# Mutating an antibody Fv against regulator of ribonuclease activity B

The target was regulator of ribonuclease activity B from Humibacillus xanthopallidus, possibly a single domain of it.

Target sequence: MDAEHLLVFPDREAAELVAEQLEAAGLEGVRVVREALAGEDDSEAHEWAVHVRTPDEPAYAVEFLAIAERHDGWYDPHPHG

Starting Fv, with each chain numbered sequentially: VH: QVQLLESGAELARPGASVKLSCKASGYTFTDYYMQWVRQRPGQGLEWIGAIDPYNGNSRYSQKFKGKATLTADTSSSTASMQLSSLASEDSAVYYCARKEVYFEYWGQGTSVTVSS VL: DIQMTQSPSSLSASLGGKVTITCKANQDVYLGLAWYQHKPGKGPRLLIYYLSTLASGISSRFSGSGSGRDYSFSISNLEPEDAATYYCLQSHRRQRTFGGGTKLEIK

A model of the two together, with the target as the first chain:
Amino acid sequence: MDAEHLLVFPDREAAELVAEQLEAAGLEGVRVVREALAGEDDSEAHEWAVHVRTPDEPAYAVEFLAIAERHDGWYDPHPHG
Amino acid sequence: QVQLLESGAELARPGASVKLSCKASGYTFTDYYMQWVRQRPGQGLEWIGAIDPYNGNSRYSQKFKGKATLTADTSSSTASMQLSSLASEDSAVYYCARKEVYFEYWGQGTSVTVSS
Amino acid sequence: DIQMTQSPSSLSASLGGKVTITCKANQDVYLGLAWYQHKPGKGPRLLIYYLSTLASGISSRFSGSGSGRDYSFSISNLEPEDAATYYCLQSHRRQRTFGGGTKLEIK
């Protein structure tokens, strides 16, 4: 069963760079989406989300959190049951 | 060794502005985000915002939009925060912090006192 | 915004003892939680990140845990230098939020 992950960045360049890195690493379902996320409605009209699918292994959450944090972004795990 | 040296204490009147500085050394200034945090007397820590020194892009806590303005000068490896329209509730100690994954290195803090 | 409610606001403990401090979030913060030590006149010091990972150079007397909305931080074998104020920090969402702090006194 696959897990879906969301890495959110404040700018497009960071999101595209991370997406390219994840694709080069062979990960599936990588896509960059511009989104207006709930709760952030004034000075930051849009954020940039990188979606990625992986096998459901805990190590991915730690790795993706570190990648997001290095670019001053944040990470949303989507646990699968 | 990584060092963040903050500017000296500020005493200001209500309605004034002050500019605080944070001089970085011991690393490549443009490789890491600079964060700003404050602590009001008797209160906890509050995140103010962050700046990417590489491109000058900044972001702010909702509470500090319009109050704080972050800039970075790569020629002097100095991050700055301007606080505008000072009021008594802006009296606090202000910290800069370098972030790689988390806030690993902090300045010593700059005290700002706003008195009528 | 994610709100972090830290408790207790202060506590006093004896040398060699153990204390536990908690942070409660208004939503799940997953791995996005860190703990900091703050002493007067100095910048805060990172102790723990990713819930339970010790920062470089930090003693294993410090530990962290948690899940859902409830997170804990403990110090065992208390030493005099542990007197400080401790904060949790959430970084799960774009807006970073500190807990209100816990002042620890050593008797």

All structures and binding effects described here were computed, and none was measured.

## L:H92I

H: and L: mark the antibody's heavy and light chains, and unprefixed residues belong to the target. In CDR-L3, L:H92 hydrogen-bonded to the backbone of Y75 and rested against D76. Given isoleucine there, the design was expected to fall far short of the starting Fv, which remained the incumbent. No reliable pose emerged. Isoleucine has no polar side-chain atoms, so the lost bond to the target's strand was a likely cause.

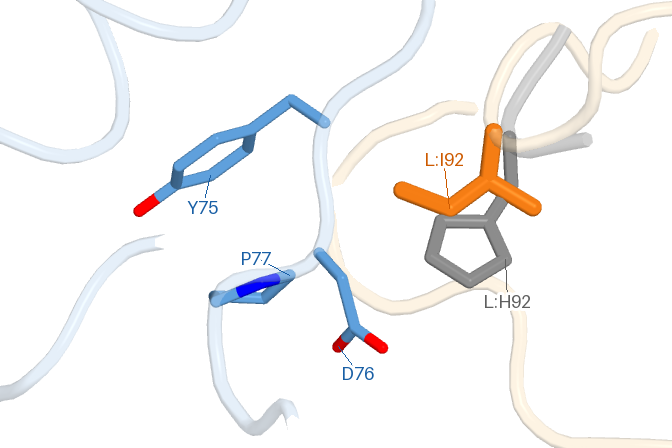
L:H92I beside Y75, D76 and P77, with the old side chain gray, the new one orange and target residues blue. Each close-up shows one of several predicted models, with close polar atoms joined by dashes; a bond that most other predictions lack is treated as absent in the text.

## L:G32A

L:G32, in CDR-L1, only grazed L65 on the target's helix. Once alanine was adopted, the Fv was predicted to bind more tightly, and this design became the incumbent. The alanine brushed L65 and E69, and L:H92 gained packing against W74. With such light direct contact, the methyl may have helped mainly by steadying the loop.

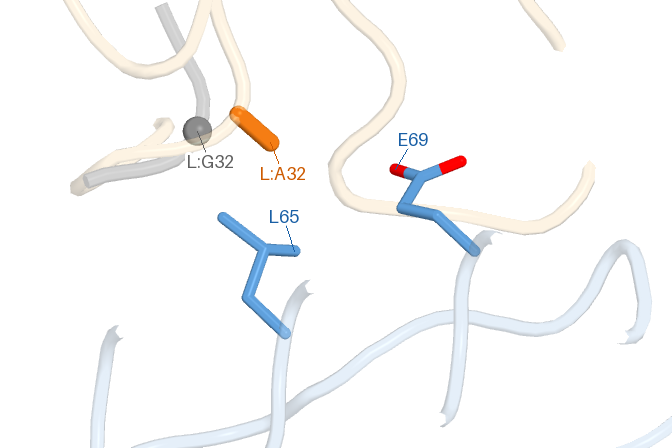
L:G32A with L65 and E69.

## L:R93Y

L:R93, in CDR-L3, lightly touched A38, G39, E40 and W74. Introducing tyrosine brought a steep decline in predicted binding. The complex could not be modelled with confidence. Removing a flexible cation beside an acidic target, and putting a rigid ring in its place, may both have been costly.

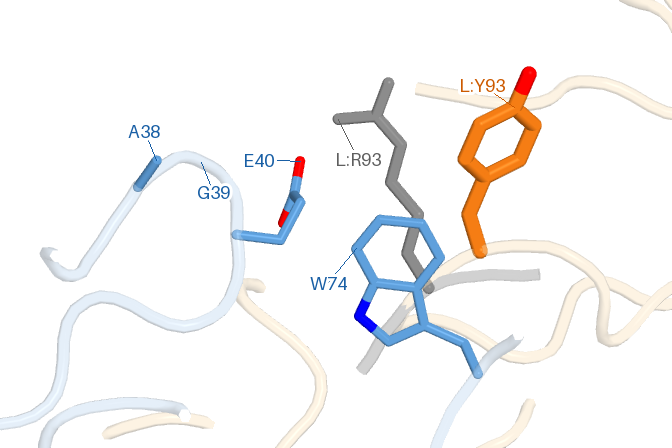
L:R93Y with A38, G39, E40 and W74.

## L:Y30L

The ring of L:Y30, in CDR-L1, lay against P77 and H78. Against the incumbent, the leucine design lost heavily on computed affinity. It had no dependable pose to inspect. Aromatic rings stack well on proline and histidine, and a shorter, branched side chain probably could not supply that flat face.

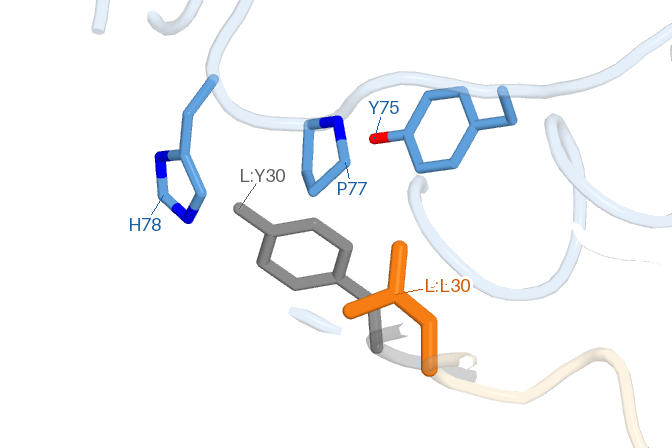
L:Y30L with Y75, P77 and H78.

## H:Y33W

In CDR-H1, H:Y33 packed against H71 and D72 and hydrogen-bonded to the H71 backbone. The change to tryptophan tightened the predicted hold on the target and was carried forward. The hydrogen bond disappeared, but the indole kept the packing and also reached P10. The broader ring apparently repaid the loss in this setting.

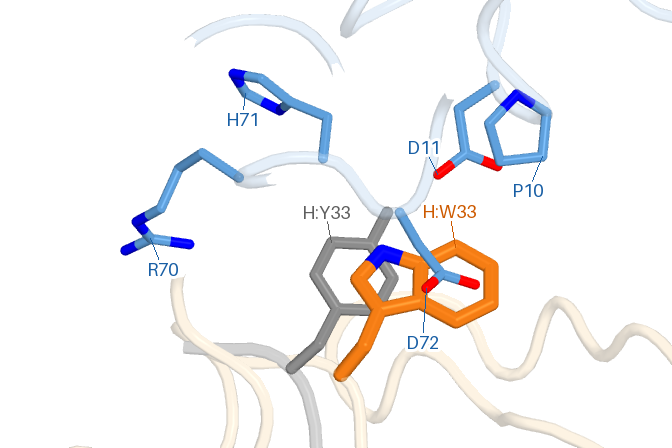
H:Y33W with P10, D11, R70, H71 and D72.

## H:E100L

H:E100, in CDR-H3, made only glancing contact with E69 and R70. With leucine there, the design was expected to trail the incumbent by a wide margin. Leucine skimmed the same residues, so the contacts did not explain the drop. The carboxylate may have attracted R70 from a distance or supported the loop's shape.

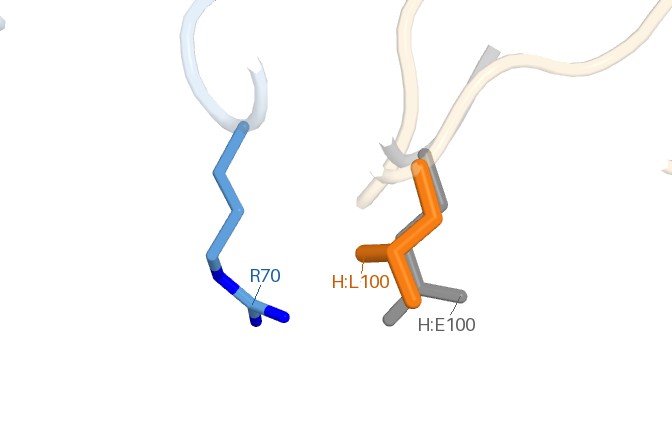
H:E100L beside R70.

## L:S91R

The hydroxyl of L:S91, in CDR-L3, hydrogen-bonded to E69. With arginine installed, the Fv was predicted to bind far more loosely. No convincing complex was obtained. A cation might seem suited to E69, but H:K99 and L:R96 already paired with that carboxylate, and a long side chain probably had no room.

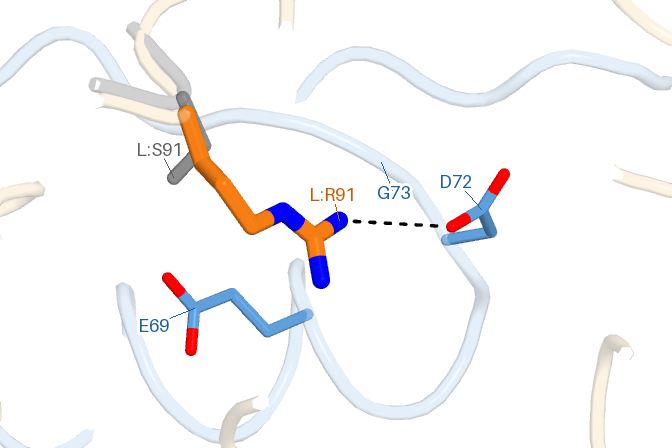
L:S91R with E69, D72 and G73.

## H:D31E and H:Y32G

These CDR-H1 neighbors both engaged R70, H:D31 through a backbone hydrogen bond and H:Y32 by packing. Introducing glutamate and glycine together produced a decline in predicted binding. Neither new residue kept steady contact with the target, and L:Y50 slipped off V62. Losing the ring and loosening the backbone could have released R70, though the two mutations were not separated.

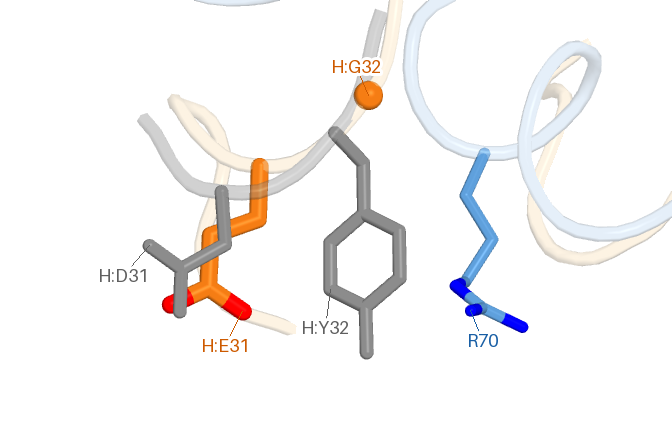
H:D31E and H:Y32G beside R70.

## H:E100N

This design put asparagine in place of H:E100, at the fringe of E69 and R70. It lost to the incumbent on modelled affinity, though less severely than leucine had. The amide formed a hydrogen bond to R70. A neutral polar group thus seemed only a partial substitute for the negative charge.

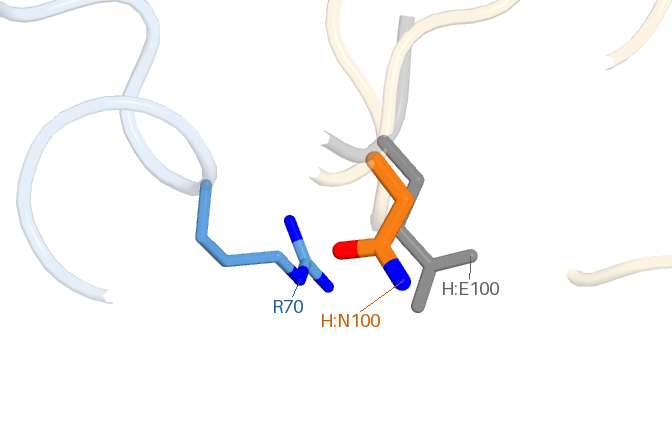
H:E100N beside R70.

## H:D52N and L:R94M

H:D52, in CDR-H2, sat close to the like-charged D11. L:R94, in CDR-L3, packed against L37, E40 and E47 and formed salt bridges with the glutamates. Changing them to asparagine and methionine strengthened the predicted grip, and the pair joined the incumbent.

H:N52 now hydrogen-bonded to D11, replacing a likely repulsion. L:M94 settled against V8, F9, P10, E47 and W74, a largely nonpolar patch, while L:R96 regained a hydrogen bond to the G73 backbone. Burying methionine may have been worth more than exposed salt bridges, but neither mutation was tested alone.

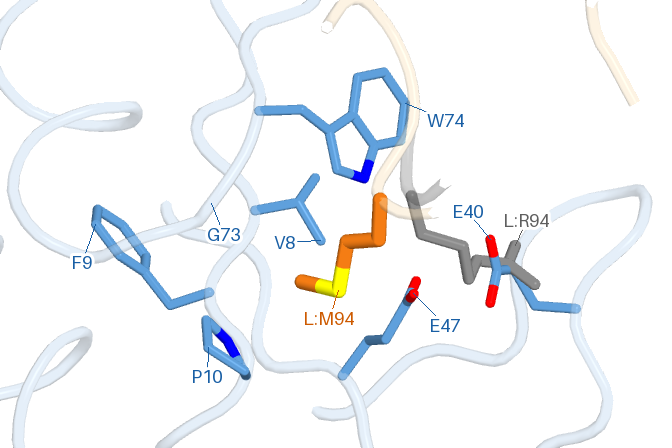
L:R94M with V8, F9, P10, E40, E47, G73 and W74.

## H:E100L and H:E104D

In CDR-H3, H:E100 still skirted E69 and R70, while H:E104 had no lasting target contact. Given leucine and aspartate respectively, the design was expected to fall well below the incumbent. Neither position gained contacts, and H:D31 and H:Y32 both let go of R70. The earlier leucine result made H:E100L the natural suspect.

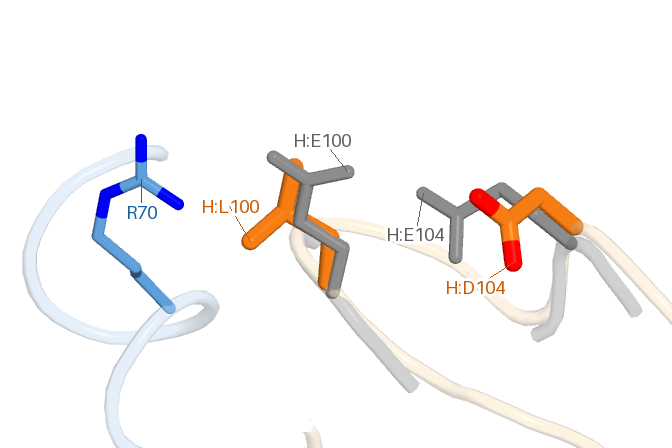
H:E100L and H:E104D with R70.

## H:E100L

Leucine was next tried alone on the same incumbent, replacing the glutamate that brushed E69 and R70. The Fv was predicted to bind much more weakly, so H:E104D was not needed for a large loss. Leucine did pack against R70, but H:K99 lost packing on D72 and H:V101 on E69. H:R59 traded its D72 salt bridge for hydrogen bonds to the backbones of P10 and H46. The glutamate may therefore have helped hold the surrounding interface in register.

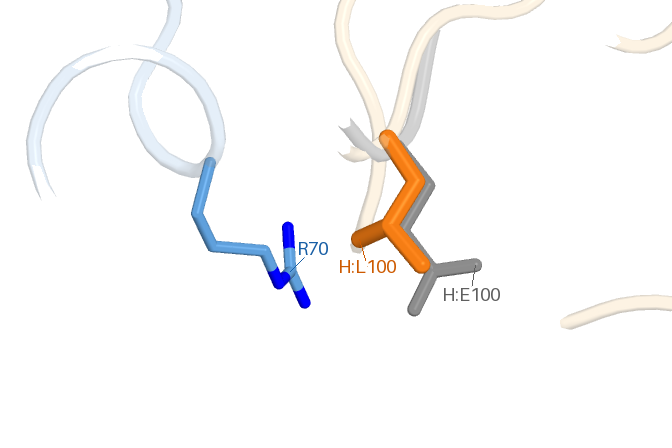
H:E100L next to R70.

## L:R93M

By this stage L:R93 packed against W74. Introducing methionine lowered predicted binding. It kept that packing, and L:M94 even added contact with G73, so the contacts offered no explanation. Taken with the tyrosine design, this suggested that positive charge mattered here, with a flexible chain the less disruptive replacement.

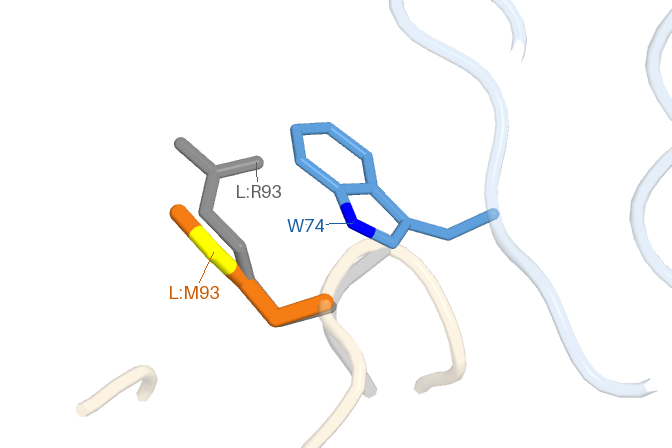
L:R93M beside W74.

## H:D31N

H:D31 hydrogen-bonded to R70 through its backbone. Against the incumbent, the asparagine design roughly tied on computed affinity and was not kept. H:N31 made no persistent target contact, so that bond seemed dispensable. This hinted that H:Y32G had driven the earlier paired loss, although H:D31E was never tested alone.

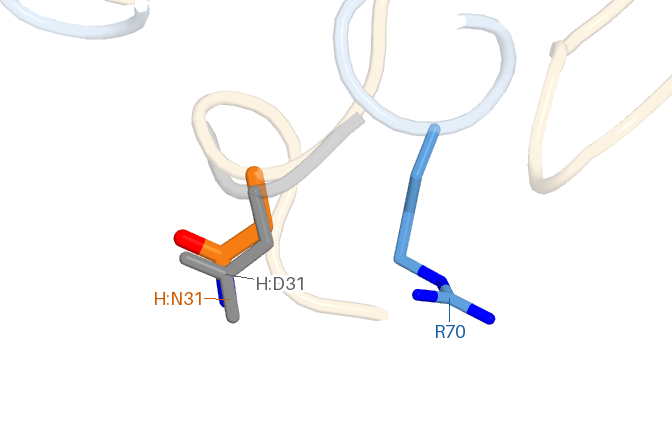
H:D31N beside R70.

## H:W33Y

H:W33 now lay against P10 and D72. Reverting it to tyrosine left the predicted hold about the same, and tryptophan stayed. Tyrosine packed against P10, H71 and D72 and hydrogen-bonded to D11 and the H71 backbone. H:Y102 took over packing on E69 from H:K99, and L:M94 reached G73. Tryptophan's earlier advantage apparently depended on context: with H:N52 and L:M94 present, tyrosine reached P10 too.

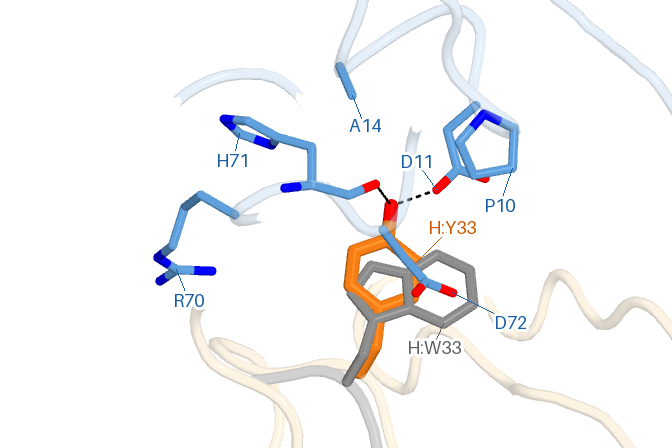
H:W33Y with P10, D11, A14, R70, H71 and D72.

## L:Y50H

L:Y50, in CDR-L2, covered V62, L65 and A66 on the helix. Given histidine, the design was expected to fall short of the incumbent. The smaller ring kept L65 but left V62 and A66, instead packing against E69 and hydrogen-bonding to it. H:Y102 also bonded to E69, while H:K99 lost its salt bridge there and H:R59 left D72 for the P10 and H46 backbones. The new hydrogen bonds probably could not repay the lost nonpolar cover and ion pairs.

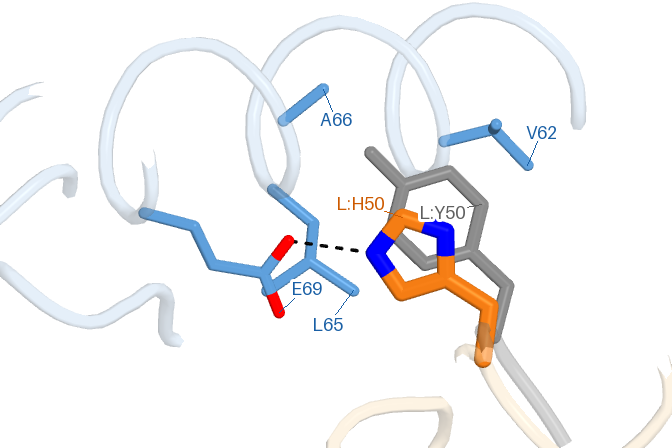
L:Y50H with V62, L65, A66 and E69.

## H:N55K

H:N55, in CDR-H2, just reached D11. With lysine in its place, the Fv was predicted to bind much as before, and the incumbent stood. Lysine packed against D11 and formed a salt bridge with E13. Such a peripheral pair may gain little once the costs of shedding water and ordering the side chain are paid.

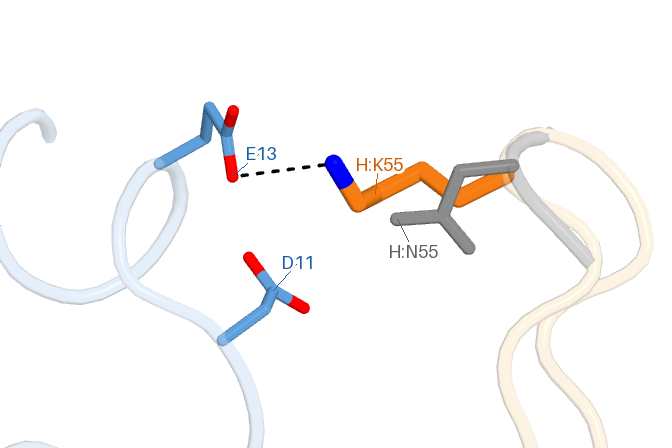
H:N55K with D11 and E13.

## L:R96W

L:R96, in CDR-L3, formed salt bridges with E69 and D72 and hydrogen-bonded to the G73 backbone. Introducing tryptophan caused a sharp fall in predicted binding. No trustworthy pose was found. A bulky neutral indole presumably could neither fit this polar site nor balance its carboxylates.

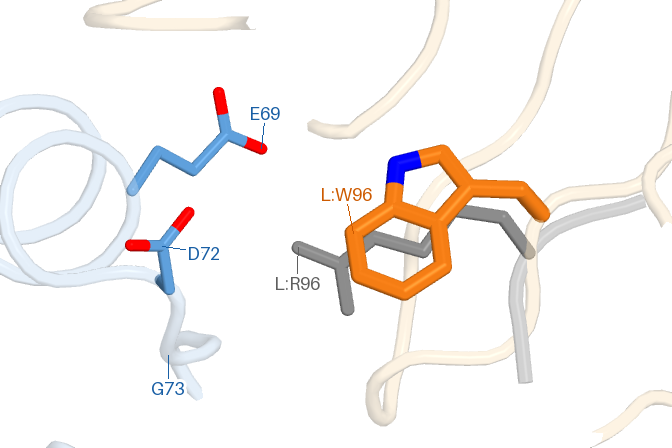
L:R96W with E69, D72 and G73.

## The final design

The best design carried H:Y33W, H:D52N, L:G32A and L:R94M. It was predicted to bind far better than the starting Fv, with a confidently modelled interface.

Final sequence: VH: QVQLLESGAELARPGASVKLSCKASGYTFTDYWMQWVRQRPGQGLEWIGAINPYNGNSRYSQKFKGKATLTADTSSSTASMQLSSLASEDSAVYYCARKEVYFEYWGQGTSVTVSS VL: DIQMTQSPSSLSASLGGKVTITCKANQDVYLALAWYQHKPGKGPRLLIYYLSTLASGISSRFSGSGSGRDYSFSISNLEPEDAATYYCLQSHRMQRTFGGGTKLEIK

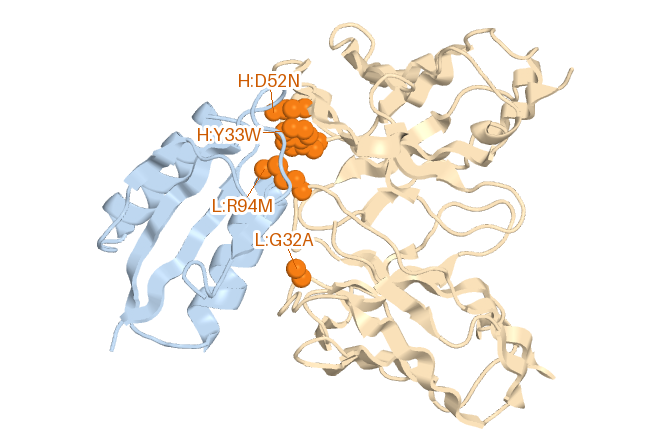
The whole final complex, with the target pale blue, the Fv pale orange and side chains that differ from the start as orange spheres.

## What this target wants from a binder

The predictions favored cationic and polar partners around E69 and D72: salt bridges from L:R96, H:K99 and H:R59, and hydrogen bonds from H:Q35 and the small L:S91. Of these, only L:S91 and L:R96 were mutated, and neither tolerated its bulkier replacement.

Around that center, they favored aromatic rings: L:Y30 on P77 and H78, L:Y50 on V62, L65 and A66, and tryptophan or tyrosine at H:33 over P10 and D72. H:Y32 on R70 probably belonged with them. Along the W74–Y75 strand, histidine was preferred at L:92 and arginine at L:93, while alanine improved on glycine at L:32 beside the helix. A neutral amide at H:52 facing D11 and methionine at L:94 on the V8, F9, P10 and W74 patch were favored as a pair.

The predictions argued against shrinking the contact tyrosines, removing the hydrogen-bonding group at L:92, or neutralizing L:R93 or H:E100, however modest the contacts of those two looked. Charge needed placing with care: this acidic target still favored glutamate near R70, and an extra peripheral salt bridge brought no clear predicted gain.